Scientist: The target is the bacterial tyrosine recombinase XerD: MAQAKTLTKEEMTRVLDYINTRRFAQRNRAMMLLTHLAGLRIGEVACLRWSDVTNSDGKIKDEIRLLPDMTKGRHARTVFINSKLKIELQTYADQAKCIDRCYPFFATQKSIKSGFSANSLSQTIALLYEGAGLEGASSHSGRRTFLTNLANKGTSIHLLKSLAGHRSIQTTALYLYSSPIQLKAVVELV

The starting minibinder is: MSNLDGLSYAERIRIFREALELLDSGKFDFDELPFPEGADSPEGKEALRAVARERIAAFQAAEDAQ

The two are predicted to dock like this:
Amino acid sequence: MAQAKTLTKEEMTRVLDYINTRRFAQRNRAMMLLTHLAGLRIGEVACLRWSDVTNSDGKIKDEIRLLPDMTKGRHARTVFINSKLKIELQTYADQAKCIDRCYPFFATQKSIKSGFSANSLSQTIALLYEGAGLEGASSHSGRRTFLTNLANKGTSIHLLKSLAGHRSIQTTALYLYSSPIQLKAVVELV
Amino acid sequence: MSNLDGLSYAERIRIFREALELLDSGKFDFDELPFPEGADSPEGKEALRAVARERIAAFQAAEDAQ
């Protein structure tokens, strides 16, 4: 299977405009933007509870602690919520309103107690990208875009690894120093 | 503005040598970063090995010049 595409700012705007025309616009914006702006994996988004995302007063936290059961046996890590993402999450939270802090932050249409499975959320995200006309985008595209943007801004390798939760600094190092032109040229020789 | 600022030449060499070991053992993780299409093919892996070897040689030469 082809690798999930990264999105430009223009493509992200197109996706968000499409989401605004559909049911559950604020929920779907928030889920999508957690991957693009904080680098969460889609299964981690599916696992979020109100207590993970909000303080006791209902305000969105400045950081979210992802525990190993949320990361499918990977290491726990902290992700950071920038000001743009904080506004989007707060807008969703104010509309959805927390009934119980142990409930899924992102509920399905079935009930406020019904969260997404990782697979069902991946399919939902893929359908949103497809509906917006973005070929090659998938539930992995947001996190890949997040990591690409950080790398291109010269983020140190240790900080990039920490923010992304990568298991391997060696993978990160080789990615940073790989030439897309070089790899493409090798494939073109076939 | 190097992503490797703050790492010694020895540390940089070690990281890239370990990347080669991961490629050779089949344990290299292509899934979490946007490597170009075909990077996990035999040709793509060989291109990545070439990058790693070139970086090791450059960092070794820089270390030796100190």

Colleague: All the structures and binding effects we discuss are computed, not measured.

Scientist: What does F16->H do in the binder's first helix?

Colleague: This mutant is predicted to bind more weakly. F16 lies against target A173, L174 and Y177, whereas histidine leaves the binder without a reliable placement. A smaller, more polar ring probably suits that hydrophobic patch less well. The parent sequence keeps F16.

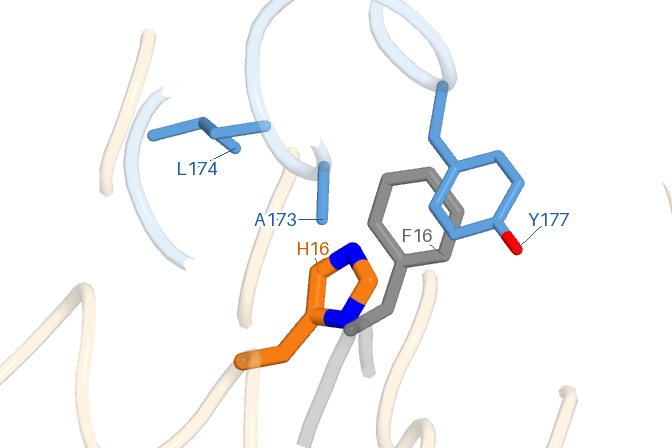
F16->H beside target A173, L174 and Y177, with the old side chain gray, the new one orange and target residues blue. Each close-up shows one of several predicted models, with close polar atoms joined by dashes; the text goes by what most predictions agree on, which may be fewer bonds.

Scientist: And L33->V, in the loop between the binder's helices?

Colleague: It is predicted to bind more tightly. Leucine touches target H166, T171 and Y175, and valine keeps only Y175. Elsewhere, though, binder E43 and A47 now reach target V190 and V186, respectively, so the shorter side chain may help other parts settle against the target. V33 enters the parent sequence.

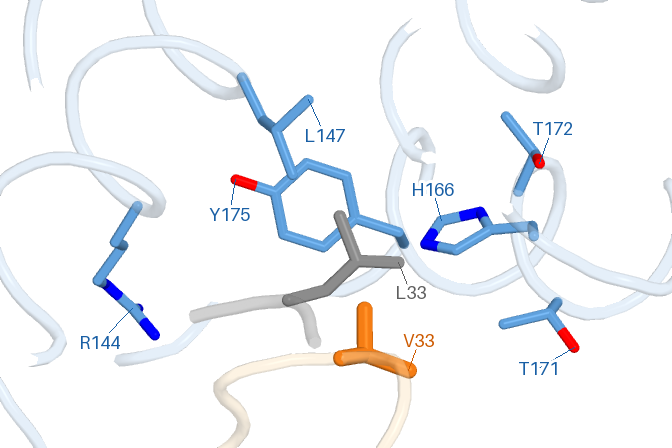
L33->V with target H166, T171 and Y175.

Scientist: What about P36->S in the same loop?

Colleague: Predicted binding is essentially unchanged. Proline rests on target P180 and L183, while serine meets target A2 and Q3 and hydrogen-bonds to the A2 backbone. Binder D31 and E32 gain salt bridges to target R74, but binder E43 leaves target V190. These exchanges seem to cancel, and P36 stays.

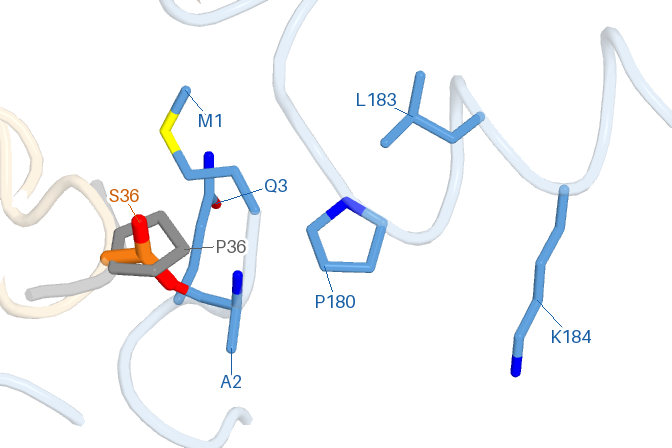
P36->S with target A2, Q3, P180 and L183.

Scientist: How do the loop replacements D31->Q, E32->D and F35->N fare together?

Colleague: The mutant is predicted to bind much more tightly, in a shifted pose. D31 only grazes target K72, but Q31 hydrogen-bonds to target R41 and lies against R74 and H166. E32 engages target H166, R167 and T171. The shorter D32 forms a salt bridge with target R143, hydrogen-bonds to H166, bonds through its backbone to R144, and touches L147 and Y175. N35 gives up the phenylalanine's packing against target Y175, S178 and L183.

The loop plausibly now fits this arginine-rich area better, though no single replacement can take the credit. All three join the parent sequence.

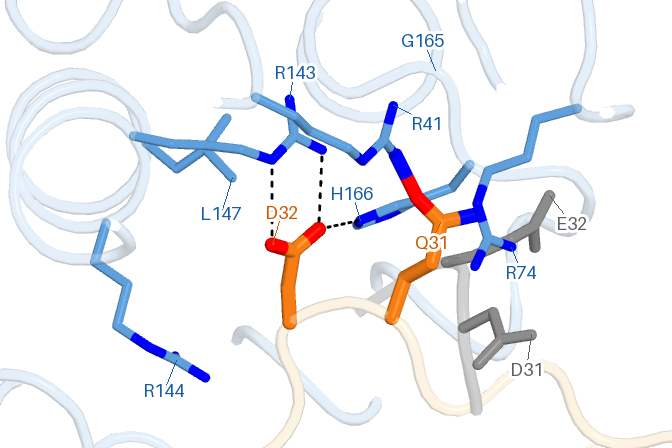
E32->D and D31->Q with target R41, R74, R143 and H166, the old binder overlaid on the new pose.

Scientist: What happens with P34->L in the loop, plus V51->A and R55->M in the second helix?

Colleague: Much weaker binding is predicted, with no dependable pose. In the parent sequence, P34 touches target Q3 and S178, V51 covers target L174 and Y177, and R55 also leans on Y177. Reduced packing or a looser loop could be responsible, but the effects cannot be separated.

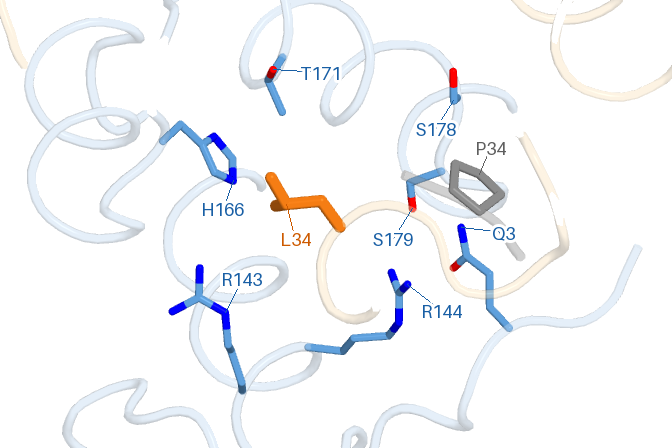
P34->L overlaid on the parent pose, near target Q3 and S178.

Scientist: Suppose the loop gets its phenylalanine back, with N35->F alone?

Colleague: That is predicted to bind far more weakly. N35 merely brushes target M1, A2 and Q3, so its contacts do not explain why the mutant has no convincing placement. Since earlier designs accommodate F35, the ring may conflict specifically with the loop arrangement around binder Q31 and D32.

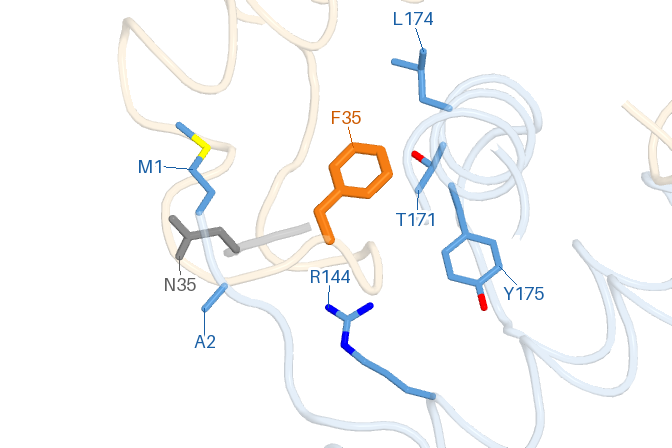
N35->F overlaid on the parent pose, near target M1, A2, L174 and Y175.

Scientist: What does P36->S do in the current parent sequence?

Colleague: Here it is predicted to bind much more weakly. P36 now only skims target R144, and the serine mutant cannot be placed with confidence. Proline's rigidity may matter more in the rearranged loop. A replacement that is neutral in one background need not be neutral in another.

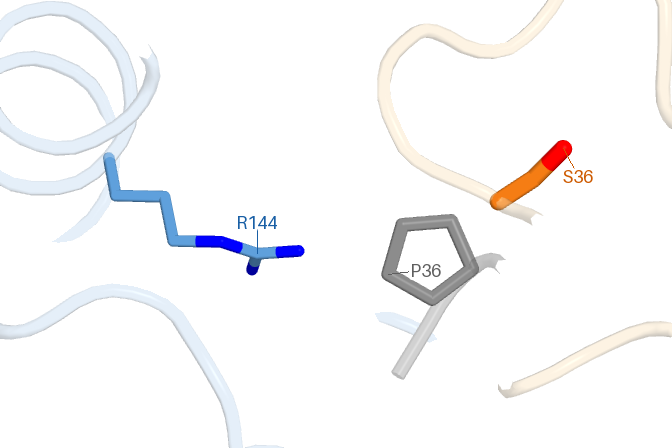
P36->S overlaid on the parent pose, beside target R144.

Scientist: And L48->P, in the binder's second helix?

Colleague: The prediction is much weaker binding. Leucine sits against target L174, which proline hardly reaches. The pose shifts, and binder F16 also loses L174. Proline lacks the backbone NH that a helix uses for hydrogen bonding, so it probably distorts the helix as well as removing packing.

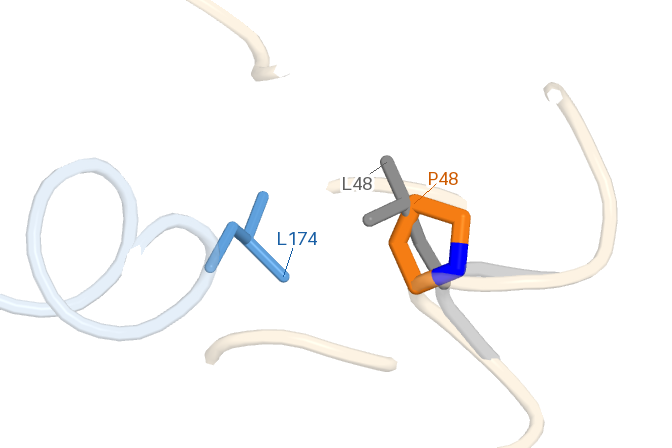
L48->P with target L174, the old binder overlaid on the new pose.

Scientist: How about Q31->D, D32->E and N35->W in the loop?

Colleague: This mutant is predicted to bind far more weakly. D31 has no lasting target contact, and E32 returns to target H166 and R167, giving up the R143 salt bridge. W35 does lie against target L174 and Y175 in the altered pose, but that apparently cannot make up for the lost polar network.

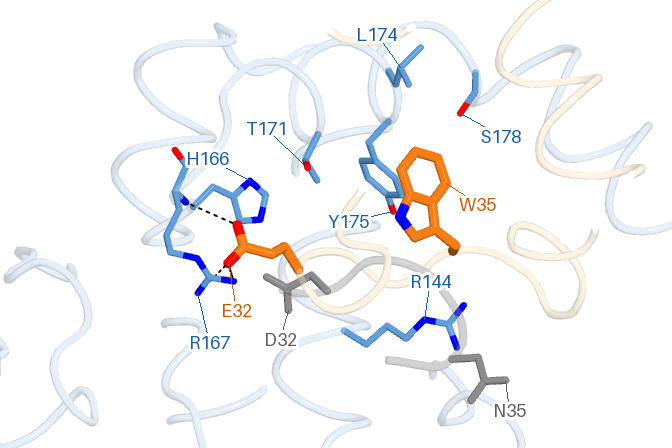
D32->E and N35->W with target H166, R167, L174 and Y175.

Scientist: What of L4->F near the binder's N-terminus, with A19->Q and L22->N in the first helix?

Colleague: Together they give much weaker predicted binding. F4 trades target I157 and Y177 for L176. A19 touches target Q170 and L174, whereas Q19 hydrogen-bonds to Y177 and the Q170 backbone. N22 nearly loses the leucine's contact with Q170. The binder shifts and its F16 leaves target L174, suggesting that the new hydrogen bonds do not repay the disrupted packing.

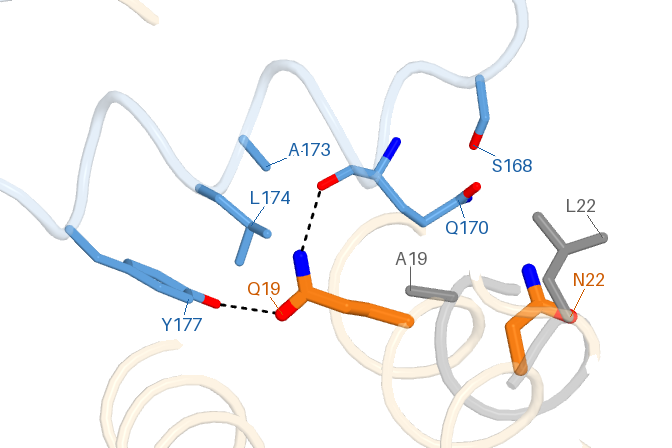
A19->Q and L22->N with target Q170, L174 and Y177.

Scientist: What follows from L4->P, Q31->N and G38->Q, all outside the binder's helices?

Colleague: The mutant is expected to bind much more weakly. P4 loses target I157 and Y177. N31 touches target R167 in place of R41, R74 and H166. G38 is barely in contact, and Q38 finds no steady partner. As the pose moves, binder N3 loses its backbone pairing with target I157. Both the N-terminal segment and the central loop may contribute.

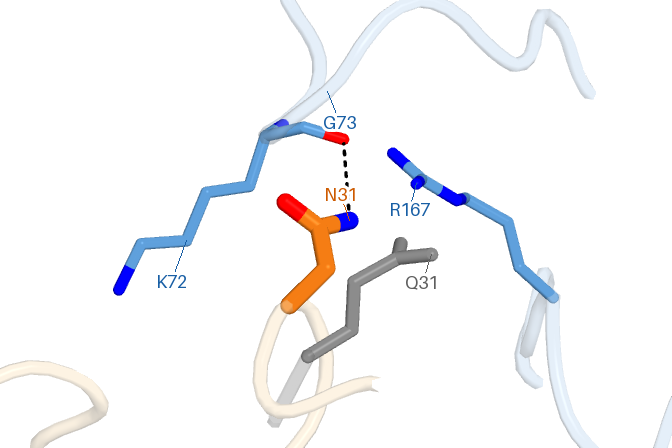
Q31->N with target K72, G73 and R167, the old binder overlaid on the new pose.

Scientist: And Q31->D and V33->P in the loop, with R55->Q in the second helix?

Colleague: It is predicted to bind more weakly. In a shifted pose, D31 forms salt bridges with target R41 and R143, but binder D32 loses its own bridge to R143. P33 lacks the valine's backbone hydrogen bond to target R144, while Q55 keeps the contact with target Y177. The added acid may displace D32 rather than reinforce it, though that effect is not isolated.

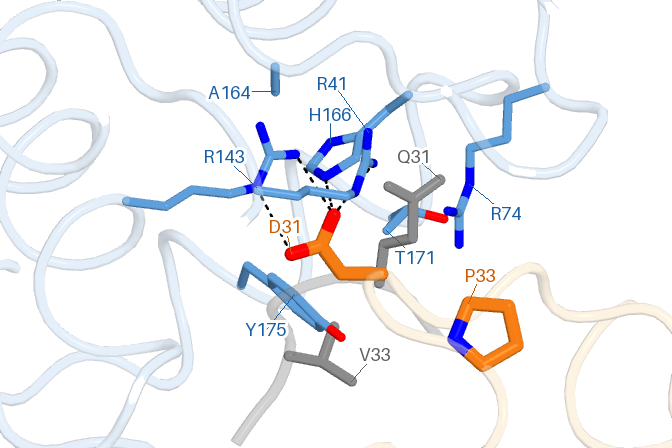
Q31->D and V33->P with target R41, R74, R143 and H166.

Scientist: What does I15->Q do in the first helix?

Colleague: Predicted binding becomes much weaker, and the binder's position is uncertain. I15 nestles against target I169 and Q170. A flexible, polar glutamine is probably a poor substitute for a branched hydrocarbon beside the target's isoleucine.

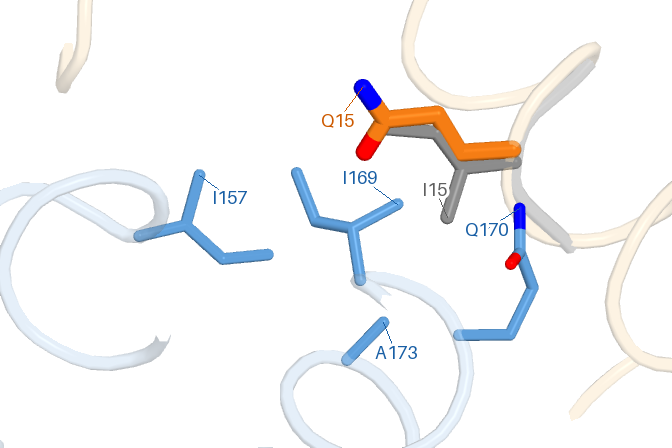
I15->Q overlaid on the parent pose, near target I169 and Q170.

Scientist: And next to it, F16->M?

Colleague: This is predicted to bind far more weakly. Methionine touches the same target residues, A173, L174 and Y177, so the local contacts do not explain it. Elsewhere, binder F59 gains target Y177 and V186, while binder M1, N3 and L4 lose contacts. Taken with the histidine mutant, this suggests that the patch prefers a ring that is both flat and nonpolar.

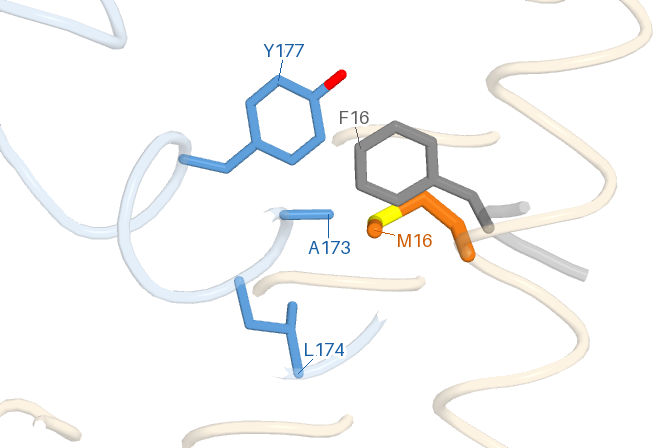
F16->M with target A173, L174 and Y177.

Scientist: How does A19->L in the first helix fare with D32->E and N35->V in the loop?

Colleague: Much weaker binding is expected. L19 retains target Q170 and L174, and V35, like asparagine, makes only glancing contact. E32 forms salt bridges with target R41 and R143 but lacks the aspartate's contacts with R144, L147, H166 and Y175. The pose changes, and binder F16 loses target L174. Keeping the charge seems insufficient, although the other replacements may share the blame.

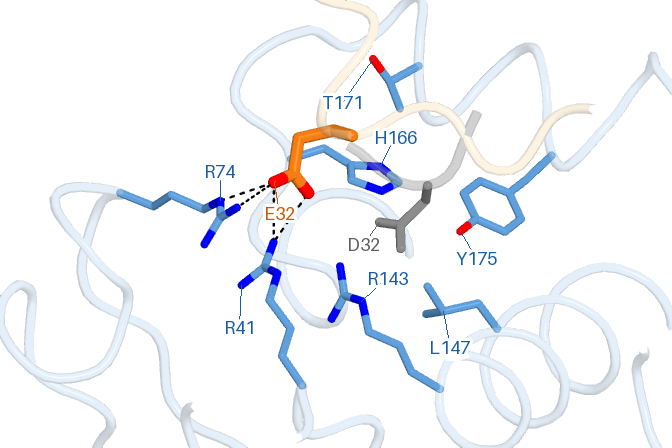
D32->E with target R41, R143, L147, H166 and Y175.

Scientist: What about R55->L in the second helix?

Colleague: The mutant is predicted to bind much more weakly, with no trustworthy pose. R55 lies against target Y177, a contact that glutamine also makes. Branched leucine may fit that ring less well, or the position may need a polar tip.

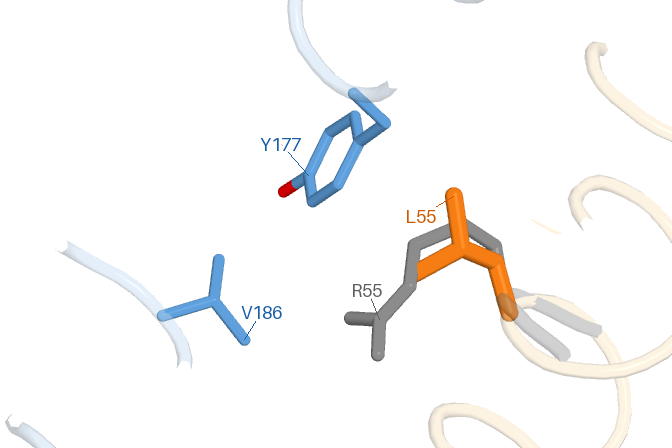
R55->L overlaid on the parent pose, near target Y177 and V186.

Scientist: And D32->H in the loop?

Colleague: Far weaker binding is predicted, and no reliable arrangement emerges. D32 pairs with target R143 and hydrogen-bonds to H166 and R144. Histidine is bulkier and has no negative charge, so it probably cannot sustain that network.

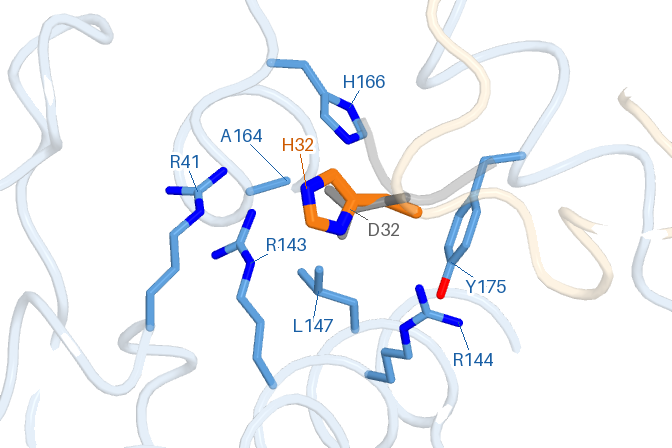
D32->H overlaid on the parent pose, near target R143, R144 and H166.

Scientist: Which design is best overall?

Colleague: The one carrying L33->V, D31->Q, E32->D and F35->N. It has a confidently modelled interface and is predicted to bind much more tightly than the start: MSNLDGLSYAERIRIFREALELLDSGKFDFQDVPNPEGADSPEGKEALRAVARERIAAFQAAEDAQ

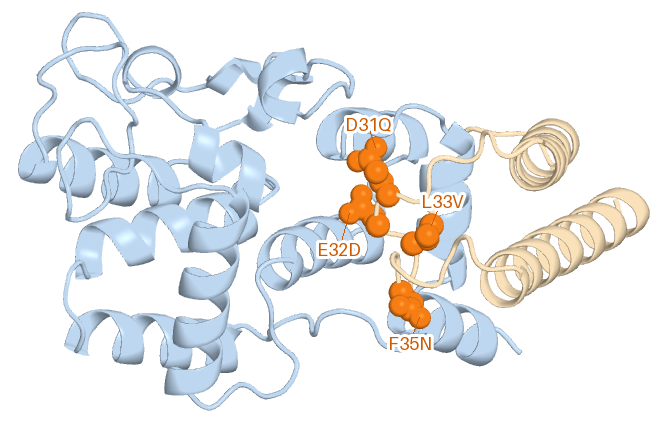
The whole final complex, with the target pale blue, the binder pale orange and the side chains that differ from the start as orange spheres.

Scientist: So what does this target want from a binder?

Colleague: The predictions favor mostly nonpolar cover over the target helix from I169 to Y177. That means a branched hydrophobe at binder position 15 and phenylalanine at 16, supported by binder A19, L22, F28, L48 and V51, with the long R55 side chain against target Y177. Binder N3 and L4 hold target I157 through backbone pairing and packing.

Against target R41, R74, R143, R144 and H166, they favor a closely fitted polar loop: glutamine at binder position 31, a short acid at 32 and valine at 33, with N35 and P36 apparently supporting its shape. They disfavor polar replacements at 15 or 16, methionine at 16, histidine at 32, proline at 48, leucine at 55 and, once the loop is rearranged, an aromatic residue at 35 or serine at 36. New salt bridges or hydrogen bonds bring no predicted gain in mutants that disturb this loop or the helix packing.